Biochemist: The target is a YokE-like PH domain-containing protein from Bacillota.

Target sequence: MEEERLNVYQHVARFKNKYPLTIGWRYRKNASIVEKHLNPGEYVVYAFIAQKNNNPFNIFGSAVVALTNERILIGRKRVVFGYFLDSITPDLFNDLKILGGIIWGKVIIDTVKELVILSDISNDALPEIYSKISDYMMKMKQRFSTSDNCNHSENME

Starting minibinder: EAREVLVNFPDPDSSAVRSLIADLAARVAASSDADAAVSVDEDALRAAGYTLRSLRRYDRGGYYVYNLSIVDDDDDDTFTFAIAKR

Predicted complex (target, then binder):
């Protein structure tokens, strides 16, 4: 039971051990931002590391990306003061892409608000991340559809 | 330049760490042996407030990728970067 409910940093550590080529900075600090902002009853199902570029002037930020039972959280502790925390709820999700590089690649989450570009991820990890996020988004959109139009979907098979 | 030797270090606030990475990149670039051991000046790292966790080589996409992990002595946070060479 305890092993099934790993905290954010433990998920990050598992990912890093499996995919050691993924570039990362401030793992513990970034994971703690996500962990501290989990709602009551919210828990992490998967987490990984990426560089998130939020600024066209190449101000990069190593971030922790966590899939929870409620949403996707992206956390980064600022160097001097404060933090960044982004939340992608299922209703915001449009599309998911991966772009393989030679050593490192990218995951792109298309949302109604912005493109979330996650880079410097080991190529080895991209299929796993794609599968985790794709399955997650499918399940979460299915829950929205069940609450709004589930009966219609069942009638159509 | 990123193509021949890649150093991915998103926010290097330490000139000592930048110098160590540049030195390691230069030695990696000069190595002609596929199994050449490269090392890090651990005393310089420690003087800058870091401890070497690991330096390992991987073969990926036709590159030798030297994966460096260091730990910040002040807060035990881990940093991972790579130097890749064809």
């Amino acid at each position: 039971m305890e092993e099934e409910r790993l905290n954010v940093y433990q998920h990050v550590a598992r990912f890093k051990n499996k995919y050691p080529l993924t570039i990362g900075w401030r793992y513990r600090k970034n994971a703690s931002i996500v962990e501290k902002h989990l709602n009551p009853g919210e828990y992490v199902v998967y987490a990984f590391i990426a560089q998130k570029n939020n600024n066209p002037f190449n101000i990069f930020g190593s971030a922790v990306v966590a899939l929870t039972n409620e949403r996707i959280l992206i956390g980064r502790k600022r160097v001097v003061f404060g933090y960044f925390l982004d939340s992608i709820t299922p209703d915001l999700f449009n599309d998911l892409k991966i772009l393989g590089g030679i050593i490192w690649g990218k995951v792109i989450i298309d949302t109604v608000k912005e493109l979330v570009i996650l880079s410097d991820i080991s190529n080895d990890a991209l299929p796993e991340i794609y599968s985790k996020i794709s399955d997650y988004m499918m399940k979460m959109k299915q829950r929205f559809s069940t609450s709004d139009n589930c009966n219609h979907s069942e009638n159509m098979e | 330049e990123a193509r021949e030797v890649l150093v991915n270090f998103p926010d290097p606030d330490s000139s000592a760490v930048r110098s160590l990475i540049a030195d390691l990149a230069a030695r990696v670039a000069a190595s002609s042996d596929a199994d050449a051991a490269v090392s890090v000046d651990e005393d310089a790292l420690r003087a800058a407030g870091y401890t070497l966790r690991s330096l390992r080589r991987y073969d990926r996409g036709g590159y030798y990728v030297y994966n460096l992990s260091i730990v910040d002595d002040d807060d035990d946070d881990t940093f991972t970067f790579a130097i890749a060479k064809r």

Structural biologist: Every structure and every verdict on binding here comes from computation rather than experiment.

Biochemist: The first candidate has Arg60Met and Phe79Trp. On the binder's second strand, Arg60 rests on target Leu21 and forms a salt bridge with Asp124; on the fourth, Phe79 meets target Trp25 and Arg26. Do these changes improve predicted binding?

Structural biologist: No, they make it far worse, and the model cannot place the binder reliably. Methionine gives up the charge pair and tryptophan may be too bulky, but either could be responsible.

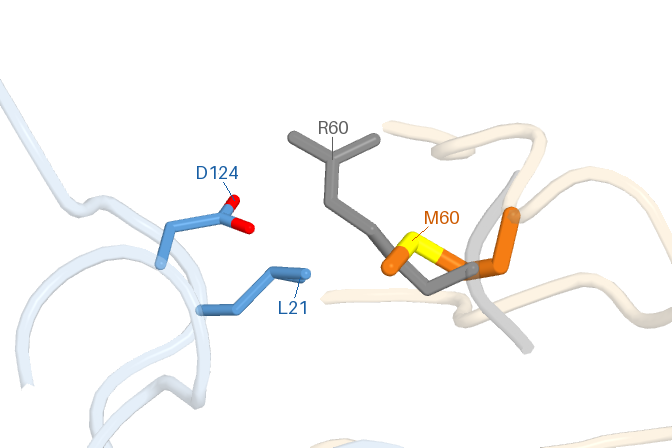
Arg60Met, laid onto the parent's pose near Leu21 and Asp124, with the old side chain gray, the new one orange and target residues blue. The close-ups each come from a single predicted structure, whose polar contacts are dashed; the text follows the consensus of the predictions, so the two can differ.

Biochemist: Binder Tyr58, on the second strand, covers target Pro20 and Leu21, while Tyr63, on the third, covers target Ile102 and Ile103. If the parent acquires Tyr58Asn and Tyr63Glu, which way does predicted binding move?

Structural biologist: Sharply downward, with no dependable pose. Smaller polar side chains probably make poor partners for these greasy patches.

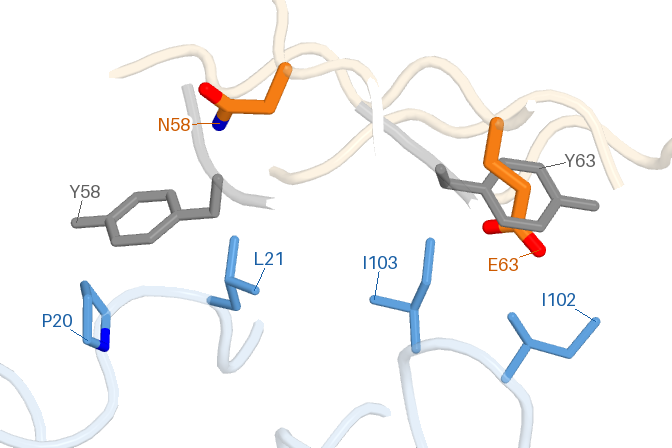
Tyr63Glu and Tyr58Asn with target Pro20, Leu21, Ile102 and Ile103.

Biochemist: Binder loop residue Pro10 sits against target Trp25, and fourth-strand Thr78 against target Tyr27. Does a candidate with Pro10Gly and Thr78Leu retain, exceed or fall short of the parent's predicted binding?

Structural biologist: It exceeds it and becomes the parent. Gly10 grazes target Ile23, Trp25 and Gln51, and Leu78 brushes Trp25 and Arg26. Binder Asp75 gains a backbone hydrogen bond to target Arg28, but some packing disappears elsewhere, so the contacts don't readily explain the gain.

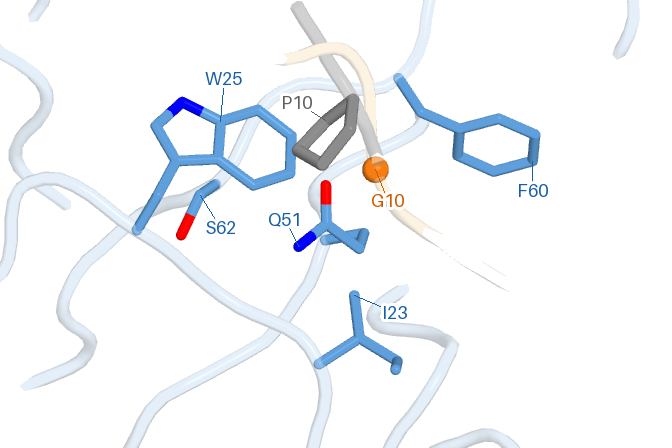
Pro10Gly with target Ile23, Trp25, Gln51 and Phe60.

Biochemist: Now the binder's loop residue Asp13 only skims target Val79, and its fourth-strand Phe81 skims target Ile23. Do Asp13Leu and Phe81His improve predicted binding?

Structural biologist: No, they're roughly neutral, so the parent stays. His81 settles against target Leu21 and Trp104, while Leu13 finds no lasting partner. Neither old side chain seems to contribute much in this parent.

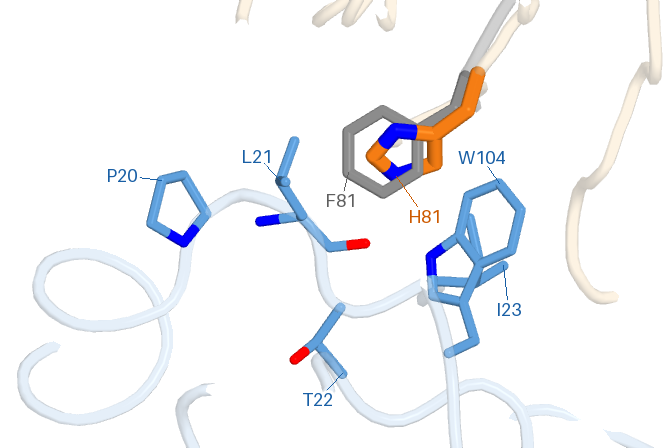
Phe81His with target Leu21, Ile23 and Trp104.

Biochemist: Take Asp13Lys with Asp77Leu. Binder Asp13 has that light contact with target Val79; fourth-strand Asp77 pairs backbones with target Arg26 and leans on Tyr27. Where would binding be expected to go?

Structural biologist: Steeply down. Lys13 brings a positive charge close to target Arg26, and Leu77 merely brushes Trp25 and Arg26. Binder Asp75 also loses its hydrogen bond to target Arg28. Repulsion and weakened strand pairing are both plausible causes.

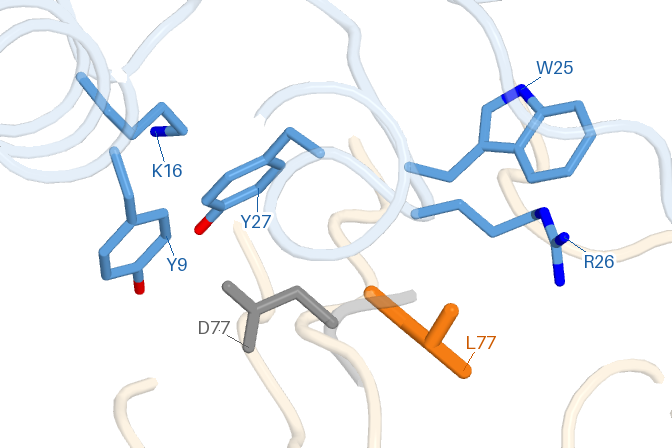
Asp77Leu with target Trp25, Arg26 and Tyr27.

Biochemist: From those same parent contacts, does Asp13Met with Asp77Leu match, beat or trail the parent's modelled binding?

Structural biologist: It trails badly, and the binder's position becomes uncertain. Methionine is uncharged, and leucine at 13 was tolerated, so suspicion falls on the shared Asp77Leu. It removes an acid beside a basic stretch of the target.

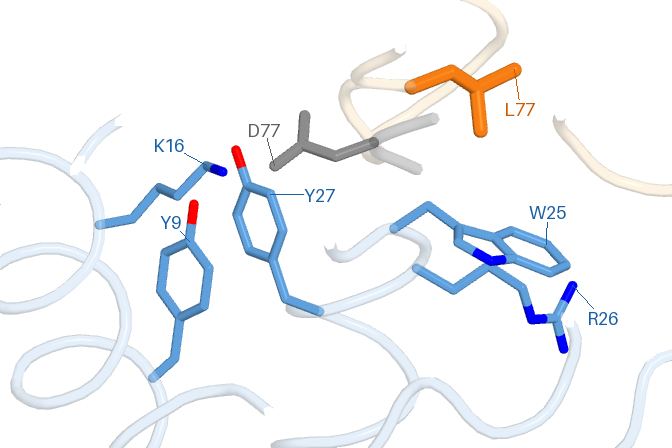
Asp77Leu near target Lys16, Arg26 and Tyr27.

Biochemist: Next come Asn8Phe, Asp76Glu, Phe79Leu and Ile83Met. First-strand Asn8 touches target Trp104. On the binder's fourth strand, Asp76 forms salt bridges with target Arg26 and Lys29, Phe79 grazes Gly24, Trp25 and Tyr27, and Ile83 has no regular partner. Is binding predicted to improve?

Structural biologist: No, it's far worse, with no trustworthy arrangement. Phenylalanine might crowd target Trp104, or glutamate's extra length might misplace the charge, but these changes can't be separated.

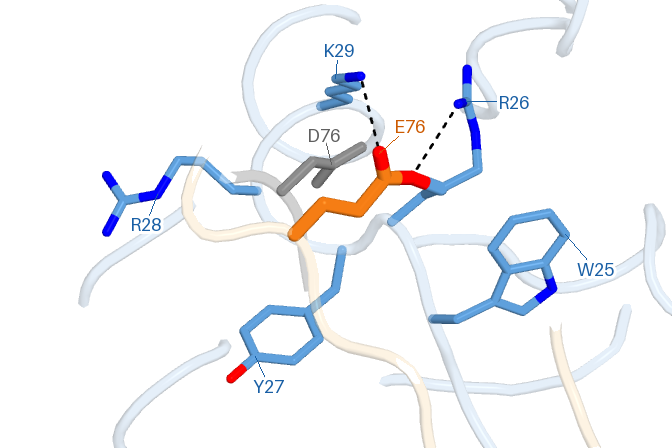
Asp76Glu with target Arg26, Arg28 and Lys29.

Biochemist: Suppose the parent gains Asp13Asn and Asp75Trp. Binder Asp13 skims target Val79, and loop residue Asp75 makes a backbone hydrogen bond to target Arg28. Which way does the prediction go?

Structural biologist: Far downward, and no clear pose emerges. I suspect the large, uncharged tryptophan fits poorly beside the target's basic residues, though it isn't tested alone.

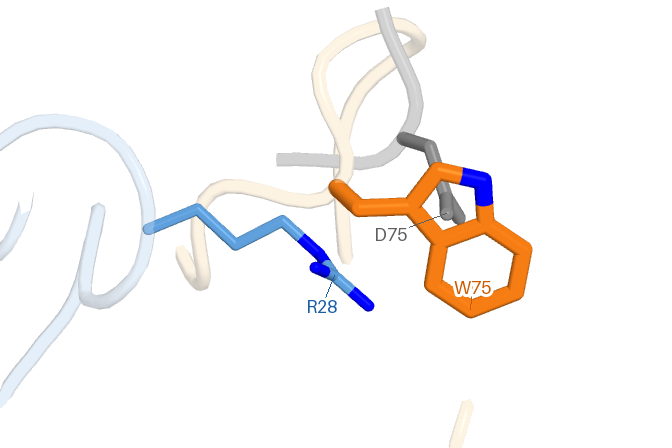
Asp75Trp, laid onto the parent's pose beside target Arg28.

Biochemist: Binder loop residue Asp11 lightly touches target Trp25, and Tyr58 covers target Pro20 and Leu21. With Asp11Ser and Tyr58Phe, is computed binding retained, raised or lowered?

Structural biologist: Retained, and the parent is unchanged. Ser11 grazes target Trp25 and Phe60, while Phe58 keeps the tyrosine's contacts. The ring appears to matter more than the hydroxyl.

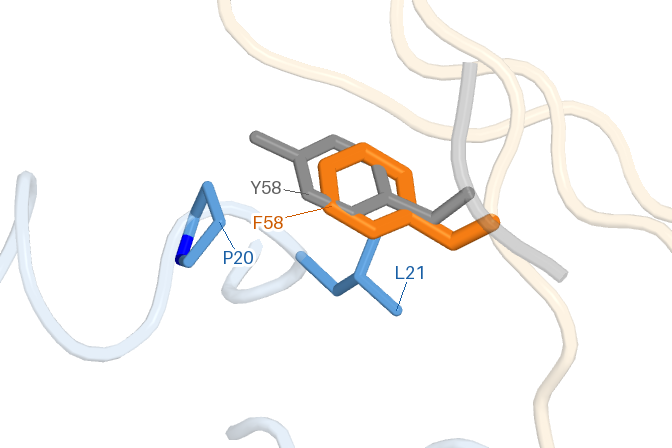
Tyr58Phe with target Pro20 and Leu21.

Biochemist: Consider Phe9Met, Asp11Asn, Ser69Asp and Phe79Ala. In the binder's loop, Phe9 brushes target Ile23 and Asp11 brushes Trp25. Third-strand Ser69 has no steady partner, and Phe79 grazes target Gly24, Trp25 and Tyr27. Does this improve predicted binding?

Structural biologist: Yes, and it becomes the parent. Asp69 forms a salt bridge with target Lys16, and Ala79 fits against Trp25. Met9 still brushes target Ile23, while Asn11 extends its light contacts to Gln51, Ile59 and Phe60. Binder Asp13 gains a salt bridge to target Arg26, and Leu78 pairs backbones with that arginine. Better charge matching and more room for Trp25 may both help, but no change earns individual credit.

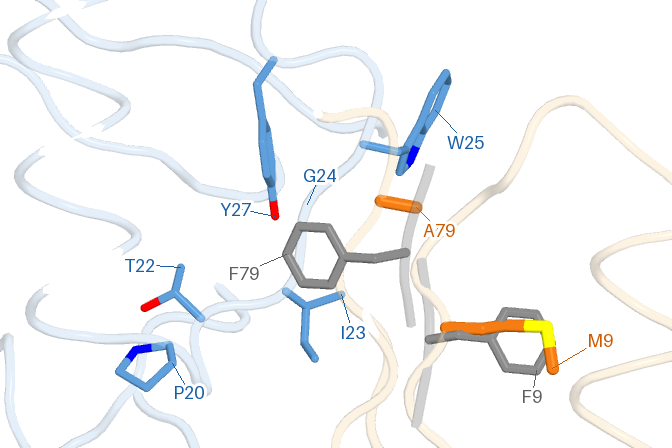
Phe79Ala and Phe9Met with target Ile23, Gly24, Trp25 and Tyr27.

Biochemist: Binder Leu20, in the helix, makes no sustained target contact, and fourth-strand Ala82 lies against target Trp104. With Leu20Val and Ala82Ser, where would modelled binding move?

Structural biologist: Upward, so both changes carry forward. Val20 stays off the target and Ser82 still meets Trp104. Binder Tyr50 and Ile70 now touch target Trp25. Perhaps the binder settles more closely around that ring, though the cause is indirect at best.

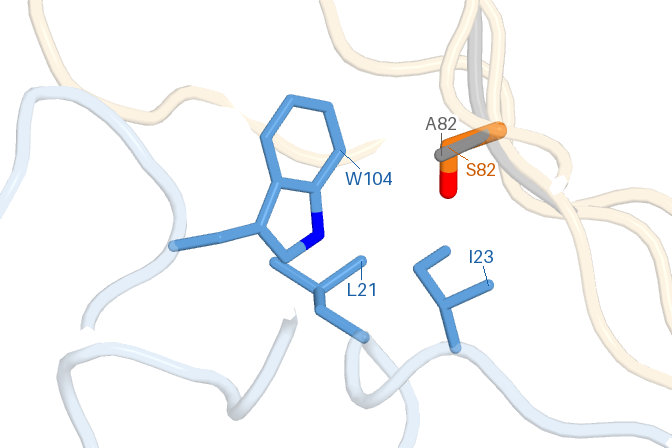
Ala82Ser with target Leu21, Ile23 and Trp104.

Biochemist: Binder Asp13 now has its salt bridge with target Arg26, and Tyr58 still covers target Pro20 and Leu21. Does Asp13Glu with Tyr58Val keep, surpass or fall below the parent's predicted binding?

Structural biologist: It falls far below. Glu13 loses the bridge and only skims target Val79. Val58 loses steady contact, and binder Asn67 comes away from target Leu21. Valine may be too short for a patch that either aromatic ring covers, although the lost bridge could contribute.

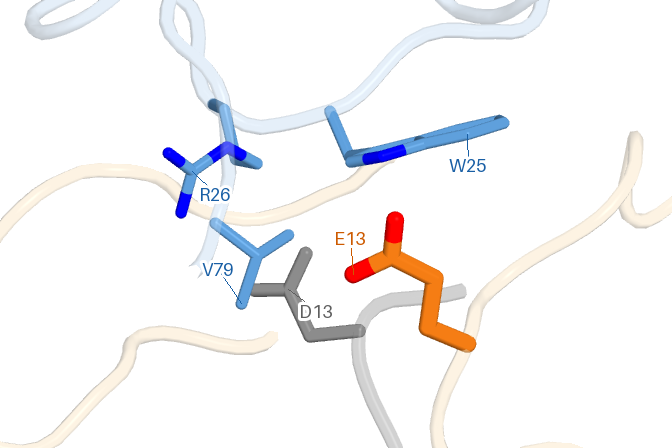
Asp13Glu with target Trp25, Arg26 and Val79.

Biochemist: What about Asn67Tyr and Asp77Ser? The binder's third-strand Asn67 hydrogen-bonds to the backbone of target Pro20 and touches Leu21. Its Asp77 hydrogen-bonds to the backbone of target Tyr27, Arg28 and Lys29, with a salt bridge to that lysine. Is predicted binding better?

Structural biologist: No, much worse, and the pose is unresolved. Serine lacks aspartate's charge and reach, which fits the earlier losses with leucine at 77. Tyrosine may also be too large at 67.

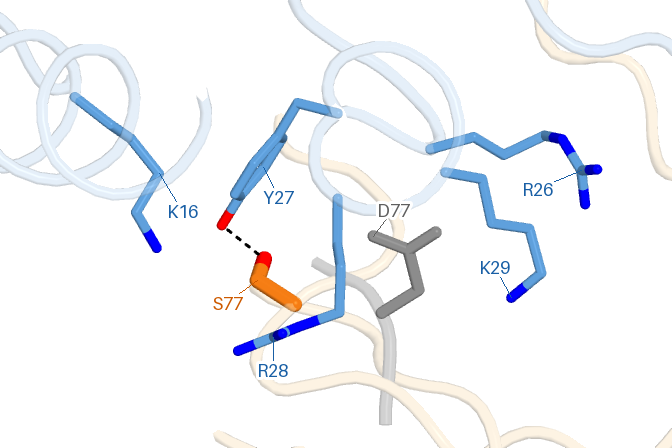
Asp77Ser with target Arg26, Tyr27, Arg28 and Lys29.

Biochemist: Binder Asn11 hydrogen-bonds to the backbone of target Phe60. Binder Leu78 lies against target Lys16 and Tyr27 and pairs backbones with Arg26. If the parent takes Asn11Asp and Leu78Thr, which direction is expected?

Structural biologist: Downward. Asp11 touches target Trp25 and Phe60 without the hydrogen bond. Thr78 keeps the backbone pairing and the Tyr27 contact but misses Lys16. Binder Val17, Tyr50 and Ile70 also leave target Trp25. Any of these losses could matter.

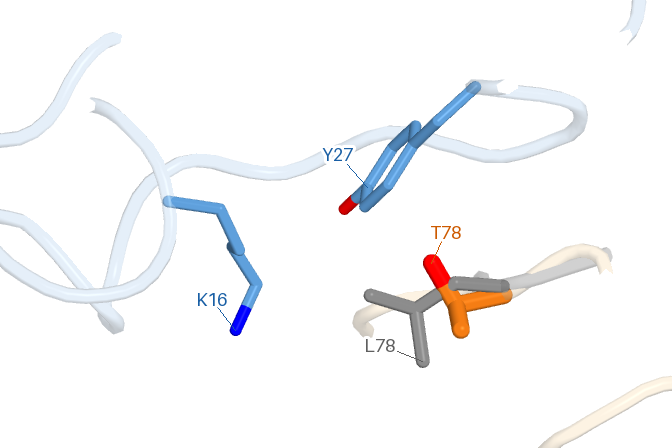
Leu78Thr with target Lys16 and Tyr27.

Biochemist: Binder Asp13 bridges to target Arg26, and Tyr63 covers target Ile102 and Ile103. Does Asp13Glu with Tyr63Trp retain, exceed or fall short of the parent's computed binding?

Structural biologist: It retains it, and the parent stays. Trp63 covers the same isoleucines, and Glu13 trades the bridge for contact with target Val79. Some packing on target Trp25 goes, while new contacts appear elsewhere. Since Asp13Glu is tolerated here, Tyr58Val looks the likelier cause of the earlier drop.

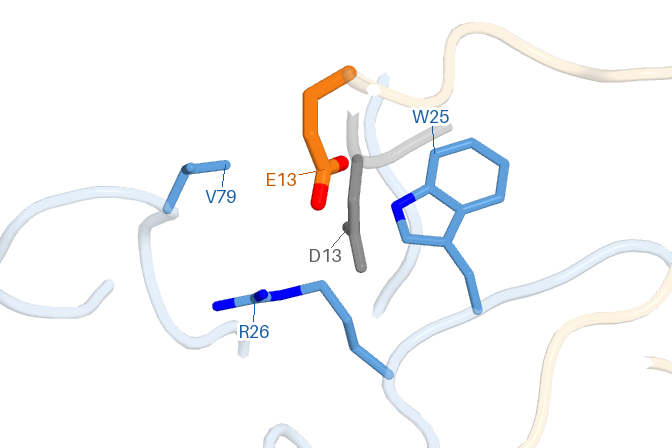
Asp13Glu near target Arg26 and Val79.

Biochemist: Binder Leu78 contacts target Lys16 and Tyr27, and Phe81 grazes target Ile23 and Trp25. Do Leu78Phe and Phe81Tyr improve predicted binding?

Structural biologist: No, they make it worse. Phe78 keeps target Tyr27 and the backbone pairing but loses Lys16. Tyr81 meets target Trp25, while binder Pro12, Val17 and Tyr50 let go of it. The larger side chains may shift the fit around that ring.

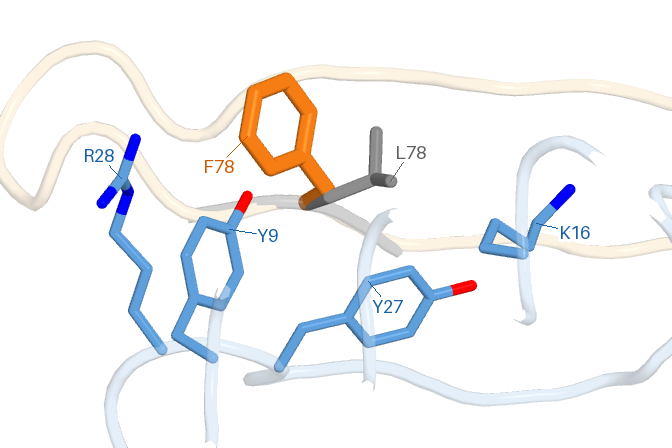
Leu78Phe with target Lys16, Tyr27 and Arg28.

Biochemist: Binder Val20 is off the interface, and Leu78 has those same contacts. With Val20Leu and Leu78Thr, where would predicted binding head?

Structural biologist: Downward. Leu20 stays clear of the target, Thr78 again misses target Lys16, and binder Pro12, Val17 and Tyr50 lose target Trp25. New contacts with target Asp120 and Tyr27 don't compensate. Each candidate that replaces Leu78 loses ground, suggesting leucine fits best, though another change always accompanies it.

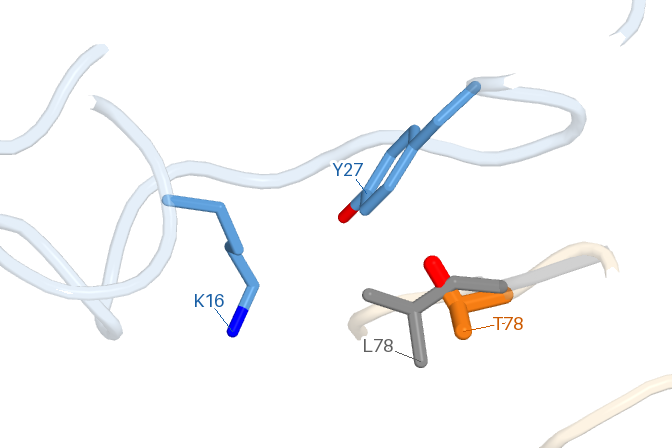
Leu78Thr beside target Lys16 and Tyr27.

Biochemist: Which design is best overall?

Structural biologist: The current parent, carrying Phe9Met, Pro10Gly, Asp11Asn, Leu20Val, Ser69Asp, Thr78Leu, Phe79Ala and Ala82Ser. It is predicted to bind far better than the start, with a confidently modelled interface.

Final sequence: EAREVLVNMGNPDSSAVRSVIADLAARVAASSDADAAVSVDEDALRAAGYTLRSLRRYDRGGYYVYNLDIVDDDDDDLATFSIAKR

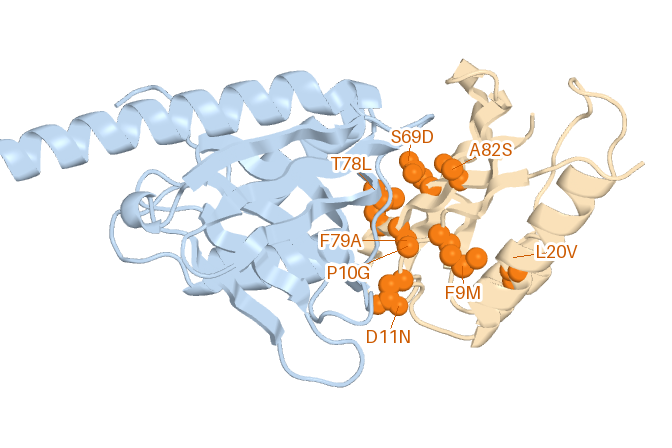
The whole final complex, with the target pale blue, the binder pale orange and side chains that differ from the start as orange spheres.

Biochemist: So what does this target want from a binder?

Structural biologist: The predictions favor a strand whose residues 78 and 80 pair backbones with target Arg26 and Gly24, with leucine at 78 and a small residue at 79. Target Trp25 is surrounded by binder Pro12, Val17, Ile21, Tyr50, Ile70 and Ala79.

They favor acids facing the target's basic residues: binder Asp69 at Lys16, and Asp72 and Asp75 through Asp77 around Arg28 and Lys29. Aromatic rings suit binder 58, over target Pro20 and Leu21, and binder 63, over Ile102 and Ile103. Binder Arg60 pairs with target Asp124, while Asn8, Asn11 and Asn67 supply hydrogen bonds.

They argue against replacing Asp77, putting small or polar residues on those hydrophobic patches, adding bulk at 75 or 79, and placing positive charge near target Arg26. Because the changes come in groups, each preference remains an inference.